The starting design is a nanobody set against a ubiquitin-like domain-containing protein from Nepetoideae, with its CDR2 lying along a target strand and its CDR3 reaching the end of a helix.

Target sequence: MEGRATTSGKSRLDQPLQHKTVVAIKSQDGDTAYYRVEREKKIGVLLSIYCKGRNIKKSDVTFIHDGVRIQPTKTFIQLGIKDGDEIDAMVHQNGGGYLC

Starting nanobody: QVQLVESGGGLVQAGGSLRLSCAASGRTSSLKDMGWFRQAPGKEREFVAAIDFRDSIEYYADSVKGRFTISRDNAKNTVYLQMNSLKPEDTAVYYCAATKTPGVITNGNFTIAYWGQGTQVTVSS

The predicted pose of the binder on its target:
Amino acid sequence: MEGRATTSGKSRLDQPLQHKTVVAIKSQDGDTAYYRVEREKKIGVLLSIYCKGRNIKKSDVTFIHDGVRIQPTKTFIQLGIKDGDEIDAMVHQNGGGYLC
Amino acid sequence: QVQLVESGGGLVQAGGSLRLSCAASGRTSSLKDMGWFRQAPGKEREFVAAIDFRDSIEYYADSVKGRFTISRDNAKNTVYLQMNSLKPEDTAVYYCAATKTPGVITNGNFTIAYWGQGTQVTVSS
């Protein structure tokens, strides 16, 4: 029986499953979609799903969190998105939009 | 061809719980999302919850968020709907649905490739 009583915590390192977080995407007409996502995923994945589900081109919509335009290459963690946060989706009529 | 078979419906008292299952069989490799719709008598079919297969993003209608949880068993092409804190207004026929395009299941019938036969959920007060 090995009595390696190290208190570093390394010997009991459980790798918990990636915690998911709840985020809402709110359109300008008041429609709100709720998602639960893995925090380490890039947000662009969710934004693409939102657009496909509404048959909207990404170029016709702007996504905003905390007043700041979202960079799709960032993760939910990098954006500081917390459980229950809202993302605003602003759909444009004729261009003037989302820059990749 | 894909077949969707629901199970787990029944009668339950308000505040109770049920777990629905939907097993997909056949040529299931084309499926991208699976989820649940419901239809109460005299009402239009409405979206409840879904999960995409690629990224495991869960989608919820406002009326069920926090009470219902969707999950998936990849090995069996089965999705589950855990329904907690049930209310009489949750009474409906619950339909399993699947799509071949990720993210579109909330569009209702336009993009749904397959529907199940439905399972009755009745919540008594």
């Amino acid at each position: 029986m090995e009595g390696r009583a190290t208190t570093s915590g390394k010997s009991r390192l459980d790798q918990p499953l990636q915690h998911k977080t709840v985020v809402a995407i709110k359109s300008q007409d008041g429609d709100t979609a709720y998602y639960r996502v893995e925090r380490e995923k890039k947000i662009g994945v969710l934004l693409s799903i939102y657009c496909k589900g509404r048959n909207i081109k990404k170029s016709d919509v702007t996504f905003i969190h905390d007043g700041v335009r979202i960079q799709p290459t960032k993760t939910f963690i990098q954006l500081g998105i917390k459980d229950g946060d809202e993302i605003d989706a602003m759909v444009h009529q004729n261009g003037g939009g989302y820059l990749c | 061809q894909v077949q969707l078979v629901e199970s787990g419906g029944g009668l339950v008292q308000a505040g109770g719980s049920l777990r629905l299952s939907c097993a997909a069989s056949g040529r299931t490799s084309s499926l991208k999302d699976m989820g649940w719709f419901r239809q109460a008598p005299g009402k239009e079919r409405e979206f409840v919850a879904a999960i995409d297969f690629r990224d495991s993003i869960e989608y919820y209608a406002d009326s069920v968020k926090g009470r219902f949880t969707i999950s998936r068993d990849n090995a069996k092409n089965t999705v589950y709907l855990q329904m907690n804190s049930l209310k009489p207004e949750d009474t409906a026929v619950y339909y399993c649905a699947a799509t071949k395009t990720p993210g579109v299941i909330t569009n209702g019938n336009f993009t749904i490739a397959y529907w199940g036969q439905g399972t009755q959920v009745t919540v008594s007060s």

Structures and binding effects alike are computer predictions, with nothing measured. Numbering is sequential along each chain, rather than by an antibody scheme.

In CDR2, the binder's Ile57 sits in a hydrophobic patch between the target's strand and helix, flanked by Asp55 and Glu58, which pair with positive target residues. The binder's framework residues Tyr60, Asp62 and Lys65 meet target Tyr34, while its CDR3 lies against target Lys52 and Gly53. All mutations are in the binder, and each candidate is built on and compared with the running best, initially this design.

What happens with p.Ile57Asp, where the isoleucine packs against target Tyr35, Val37, Leu46 and Ile49? The mutation is computed to be strongly unfavorable, and no reliable pose emerges. Burying a carboxylate among greasy side chains probably costs too much lost hydration.

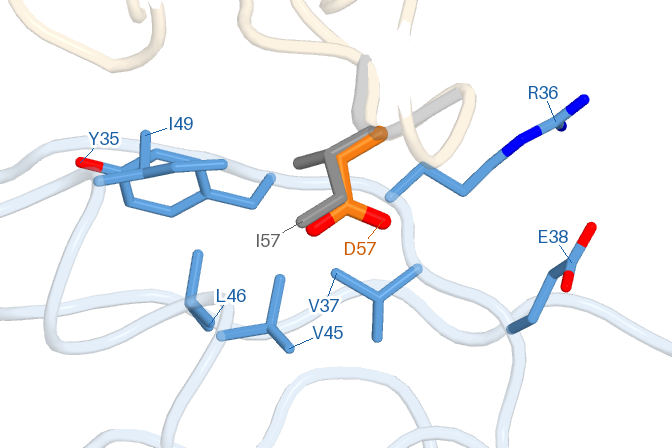
The p.Ile57Asp mutation overlaid on the earlier pose near target Tyr35, Val37, Leu46 and Ile49, with the old side chain gray, the new one orange and target residues blue. Each close-up shows one of several predicted models, with close polar atoms joined by dashes; only those that persist from model to model count as bonds in the text.

How does the neutral amide of p.Ile57Gln fare against that same patch? It too is computed to be strongly unfavorable, leaving the binder's placement uncertain. Since glutamine is uncharged, the patch seems to reject polarity more generally.

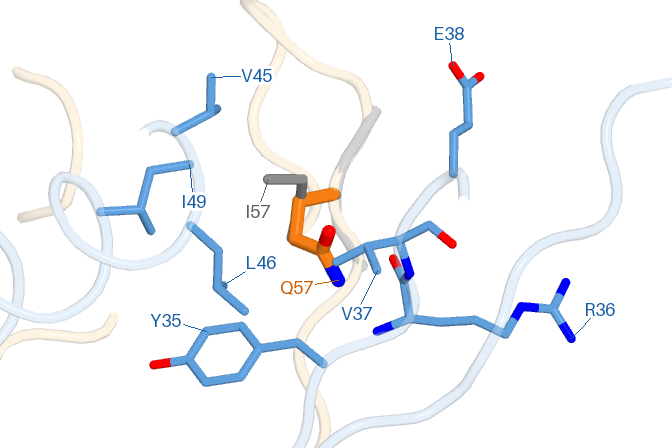
The p.Ile57Gln mutation overlaid on the earlier pose near target Tyr35, Val37, Leu46 and Ile49.

What about p.Gly103Leu in CDR3, where the glycine makes a backbone hydrogen bond with target Gly53? This candidate is computed to be unfavorable and has no dependable pose. The loop may need glycine's small size or its unusual backbone freedom.

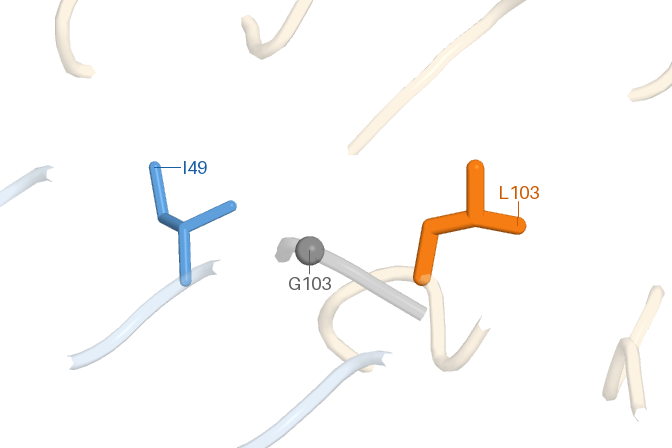
The p.Gly103Leu mutation overlaid on the earlier pose near target Ile49.

Suppose p.Ile57Tyr comes with p.Glu58Val: what follows? Ile57 fills the hydrophobic patch, while Glu58 forms salt bridges with target Lys20 and Arg36 and pairs with the latter's backbone. Together they are computed to be strongly unfavorable, without a trustworthy pose. Tyrosine may crowd the patch and valine cannot form salt bridges, but their effects cannot be separated.

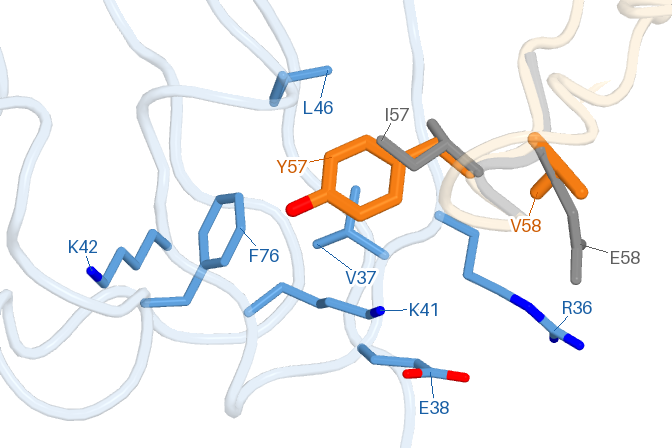
The p.Ile57Tyr and p.Glu58Val mutations overlaid on the earlier pose near target Arg36, Val37 and Leu46.

Does p.Thr106Gly matter, given that this CDR3 threonine only grazes target Gly53? The change is computed to be favorable and enters the running best. The glycine makes no lasting target contact, and binder Gly103 loses its backbone hydrogen bond. Contacts do not explain the gain; perhaps the loop settles more comfortably.

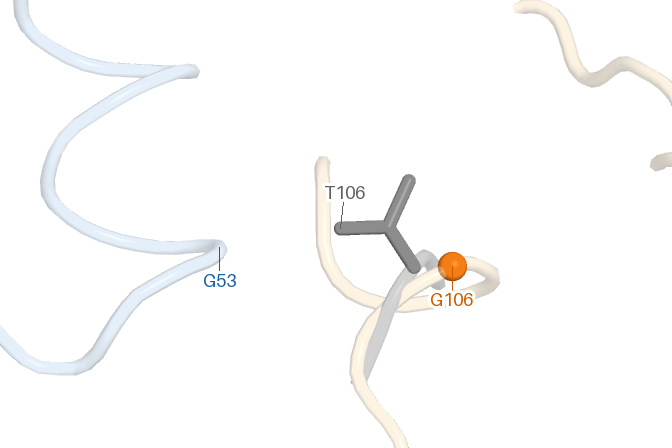
The p.Thr106Gly mutation beside target Gly53.

What if p.Asp55Asn and p.Asn107Asp shift a negative charge from CDR2 to CDR3? Asp55 forms a salt bridge with target Lys41 and packs on Val45, while Asn107 rests on target Gly53. The exchange is computed to be unfavorable. Both keep their packing, but the Lys41 bridge disappears and Asp107 gains one with target Arg54. The new bridge may not repay the old, though neither mutation is isolated.

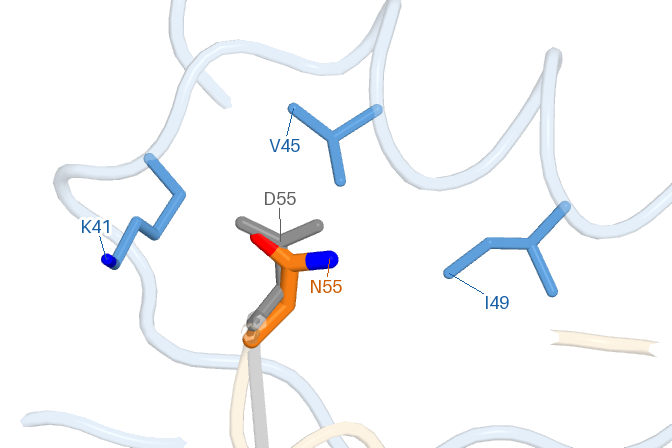
The p.Asp55Asn mutation near target Lys41, Val45 and Ile49.

How does p.Asp55Pro do in place of that aspartate beside target Lys41 and Val45? Proline is computed to be strongly unfavorable, and the complex cannot be modelled with confidence. It removes the charge and restricts the backbone, possibly distorting CDR2.

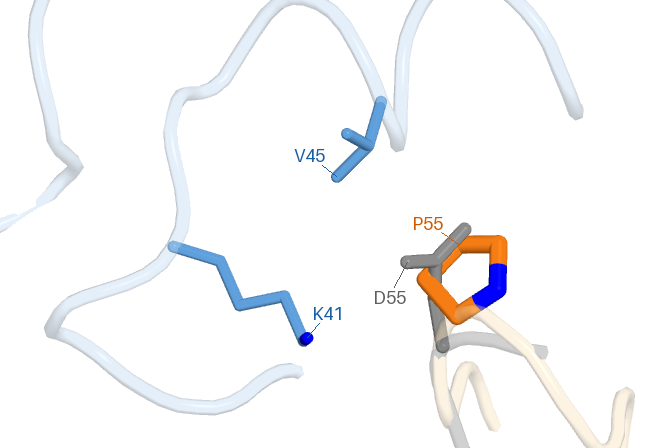
The p.Asp55Pro mutation overlaid on the earlier pose near target Lys41 and Val45.

Where do p.Ile57Thr and p.Glu58Ile lead? In the running best, Ile57 also touches target Val45, and Glu58 still bridges to target Lys20 and Arg36. The pair is computed to be strongly unfavorable, with no settled pose. A hydroxyl in the greasy patch and the missing acid are both plausible causes.

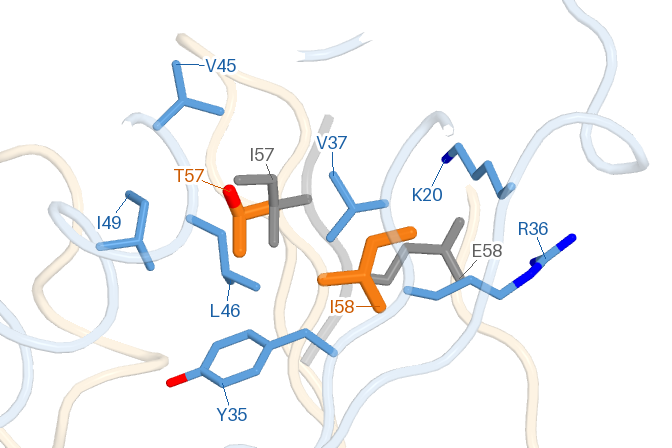
The p.Ile57Thr and p.Glu58Ile mutations overlaid on the earlier pose near target Lys20, Tyr35, Arg36 and Val37.

What does p.Asp55Trp bring, replacing the partner of target Lys41 and Val45 with a large ring? It is computed to be unfavorable. Tryptophan packs on target Val45 and Ile49, and binder Asn107 reaches target Arg54, but the salt bridge goes and binder Ile57 loses Val45. Extra bulk apparently does not compensate for the acid.

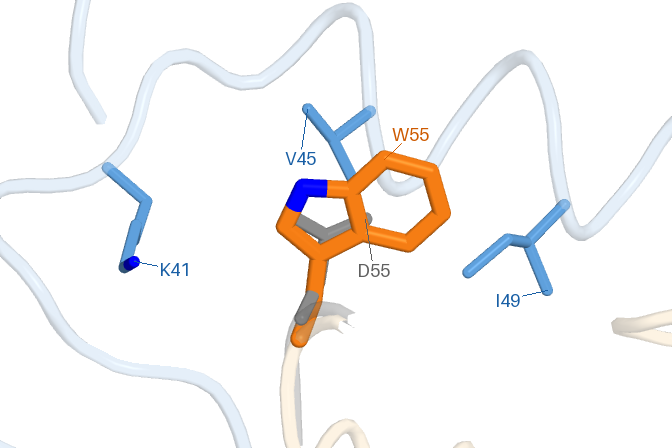
The p.Asp55Trp mutation near target Lys41, Val45 and Ile49.

And two valines, p.Ile57Val and p.Gly103Val? Ile57 occupies the hydrophobic patch, while Gly103 now only brushes target Ile49 and Gly53. This combination is computed to be strongly unfavorable, and its pose is unresolved. Valine might underfill the patch, strain CDR3, or both.

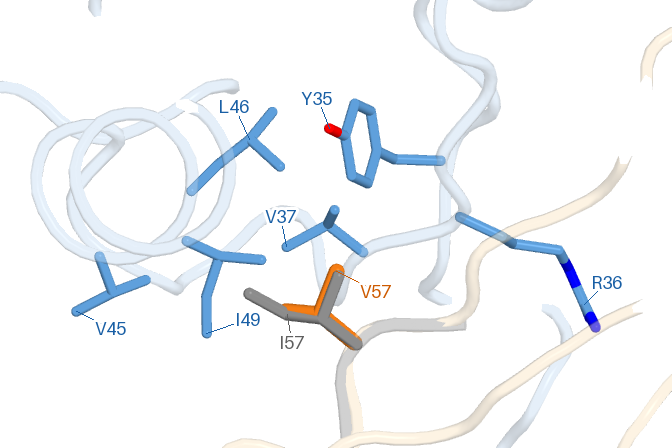
The p.Ile57Val mutation overlaid on the earlier pose near target Tyr35, Val37, Leu46 and Ile49.

How about p.Gly103Ser alone, at that glancing contact with target Ile49 and Gly53? Even this small addition is computed to be strongly unfavorable. Serine skims target Lys52, and binder Val104 gains packing on target Ile49. With both small and large replacements faring poorly, glycine's backbone freedom is the likelier requirement.

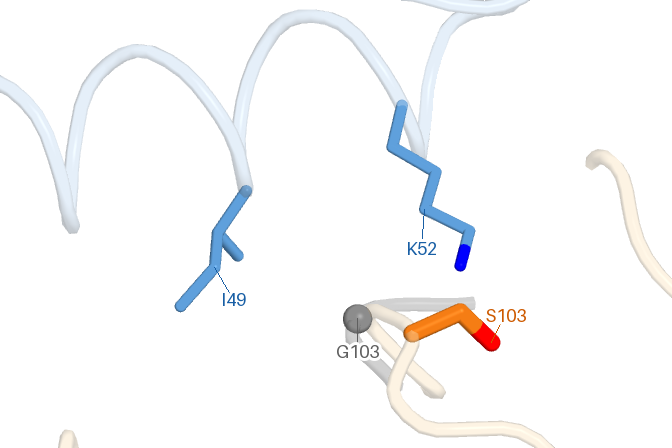
The p.Gly103Ser mutation near target Ile49 and Lys52.

What comes of p.Tyr59Trp in CDR2, where the tyrosine currently packs only on target Tyr35? Tryptophan is computed to be favorable, so it joins p.Thr106Gly in the running best. It keeps Tyr35 and also reaches target Ile49. The broad ring may suit this hydrophobic surface, although the added contact need not be the cause.

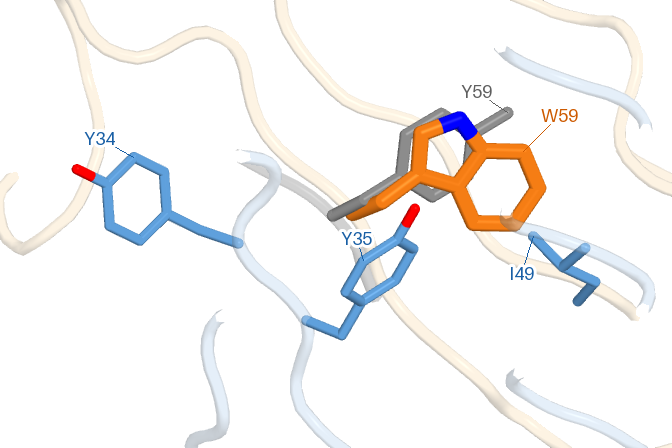
The p.Tyr59Trp mutation near target Tyr34, Tyr35 and Ile49.

Does p.Lys100Asp register, reversing a CDR3 charge that has no persistent target contact? The reversal is computed to be unfavorable. Aspartate makes no steady contact either, and binder Asp62 loses a hydrogen bond to target Tyr34. The effect is presumably indirect, perhaps through loop shape or overall charge.

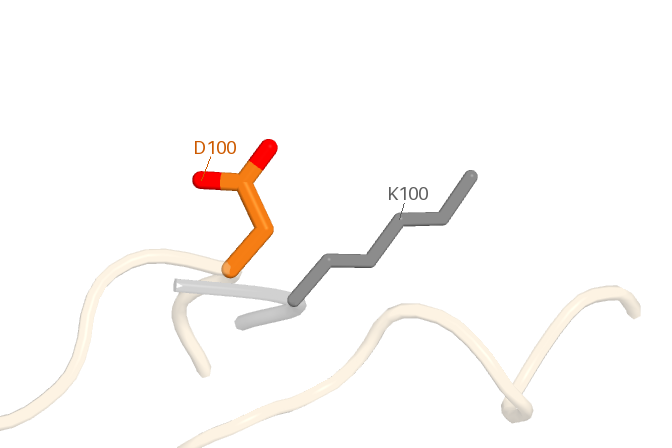
The p.Lys100Asp mutation, with no target residue close enough to be drawn.

What results from p.Leu31Ile with p.Trp59Tyr? Leu31 in CDR1 has no regular target contact, whereas Trp59 packs on target Tyr35 and Ile49. This candidate is computed to be unfavorable. Ile31 likewise stays uninvolved, and Tyr59 keeps only Tyr35. That fits the earlier preference for tryptophan over tyrosine, though Ile31 may contribute.

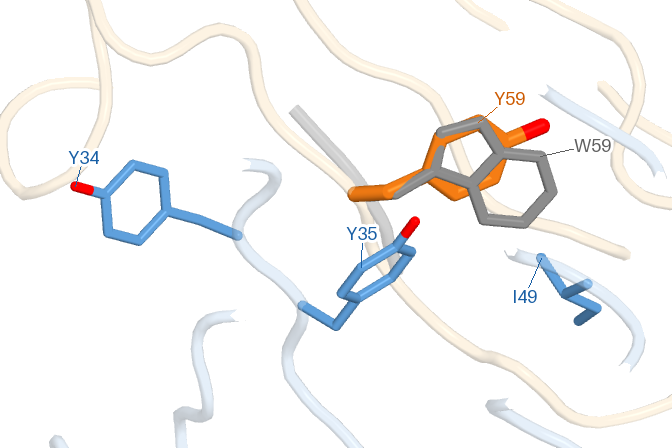
The p.Trp59Tyr mutation near target Tyr34, Tyr35 and Ile49.

And if p.Trp59Tyr comes instead with p.Asn109Met? The tryptophan leans on target Tyr35 and Ile49, and Asn109 in CDR3 lightly touches target Asn55. The pairing is computed to be strongly unfavorable, with no credible pose. Tyr59 supported a pose before, so methionine may add a penalty, but it is not tested alone.

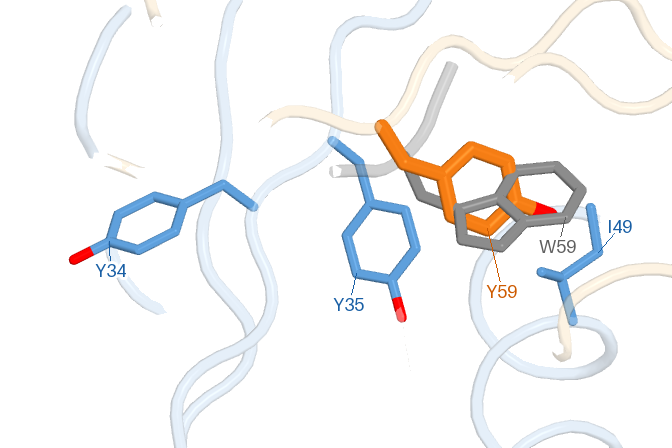
The p.Trp59Tyr mutation of this candidate near target Tyr34, Tyr35 and Ile49.

How does p.Trp59Gln compare, putting an amide in place of the ring against target Tyr35 and Ile49? It is computed to be roughly neutral, and the running best keeps tryptophan. Glutamine packs only on Tyr35, and binder Asp52 also loses target Ile49. A ring is therefore apparently optional, and contacts do not explain why glutamine matches tryptophan when tyrosine does not.

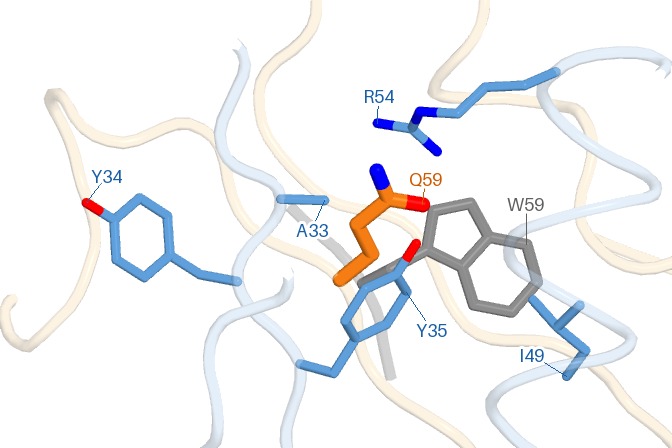
The p.Trp59Gln mutation near target Tyr34, Tyr35, Ile49 and Arg54.

What do p.Ser56Asp and p.Phe110Tyr do together? Ser56 in CDR2 hydrogen-bonds through its backbone to target Lys20, and Phe110 in CDR3 just brushes target Lys52 and Asn55. The pair is computed to be favorable and is carried forward. Asp56 keeps the backbone bond but sits near the like charge of target Glu38. Tyr110 hydrogen-bonds to the backbone of target Lys52 and packs on Gly53, while binder Arg54 and Thr101 gain packing on target Val45 and Lys52, respectively. The binder's Asp55 loses its salt bridge, and its Tyr60 and Asp62 lose their hydrogen bonds to target Tyr34. The new hydroxyl may anchor CDR3, but neither mutation can be credited alone.

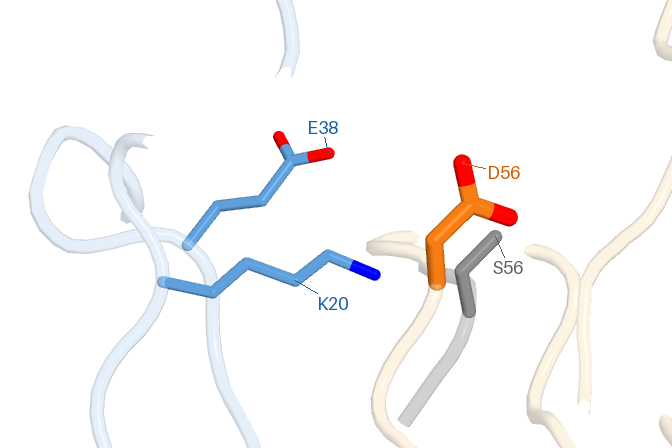
The p.Ser56Asp mutation near target Lys20 and Glu38.

The overall best thus carries p.Ser56Asp, p.Tyr59Trp, p.Thr106Gly and p.Phe110Tyr. It is computed to be far more favorable than the start, with a confidently predicted interface.

Final nanobody: QVQLVESGGGLVQAGGSLRLSCAASGRTSSLKDMGWFRQAPGKEREFVAAIDFRDDIEWYADSVKGRFTISRDNAKNTVYLQMNSLKPEDTAVYYCAATKTPGVIGNGNYTIAYWGQGTQVTVSS

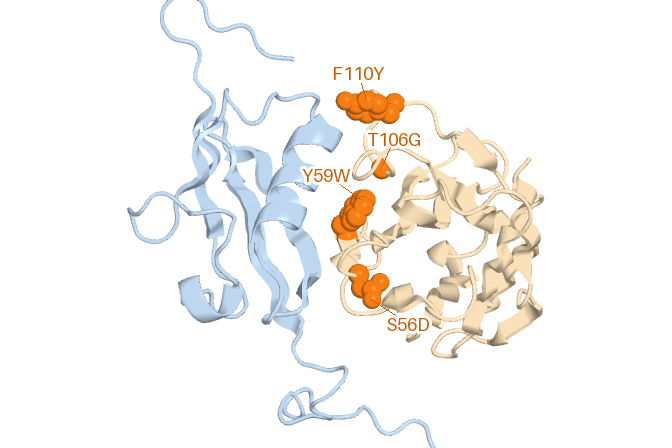
The whole final complex, with the target pale blue, the binder pale orange and side chains that differ from the start as orange spheres.

So what does this target want from a binder? The predictions favor isoleucine at binder position 57, filling the patch of target Tyr35, Val37, Val45, Leu46 and Ile49. Beside it they keep Glu58 against target Lys20 and Arg36, though that acid is never changed alone. They prefer aspartate at 55, even though its salt bridge is absent from the final model, and tryptophan or glutamine at 59 against target Tyr35.

In CDR3 they favor glycine at 103 and 106, lysine over aspartate at 100, and Tyr110 against target Lys52 and Gly53, the last supported only in combination with Asp56. They weigh against polar residues at 57, proline or bulk at 55, and side chains at 103.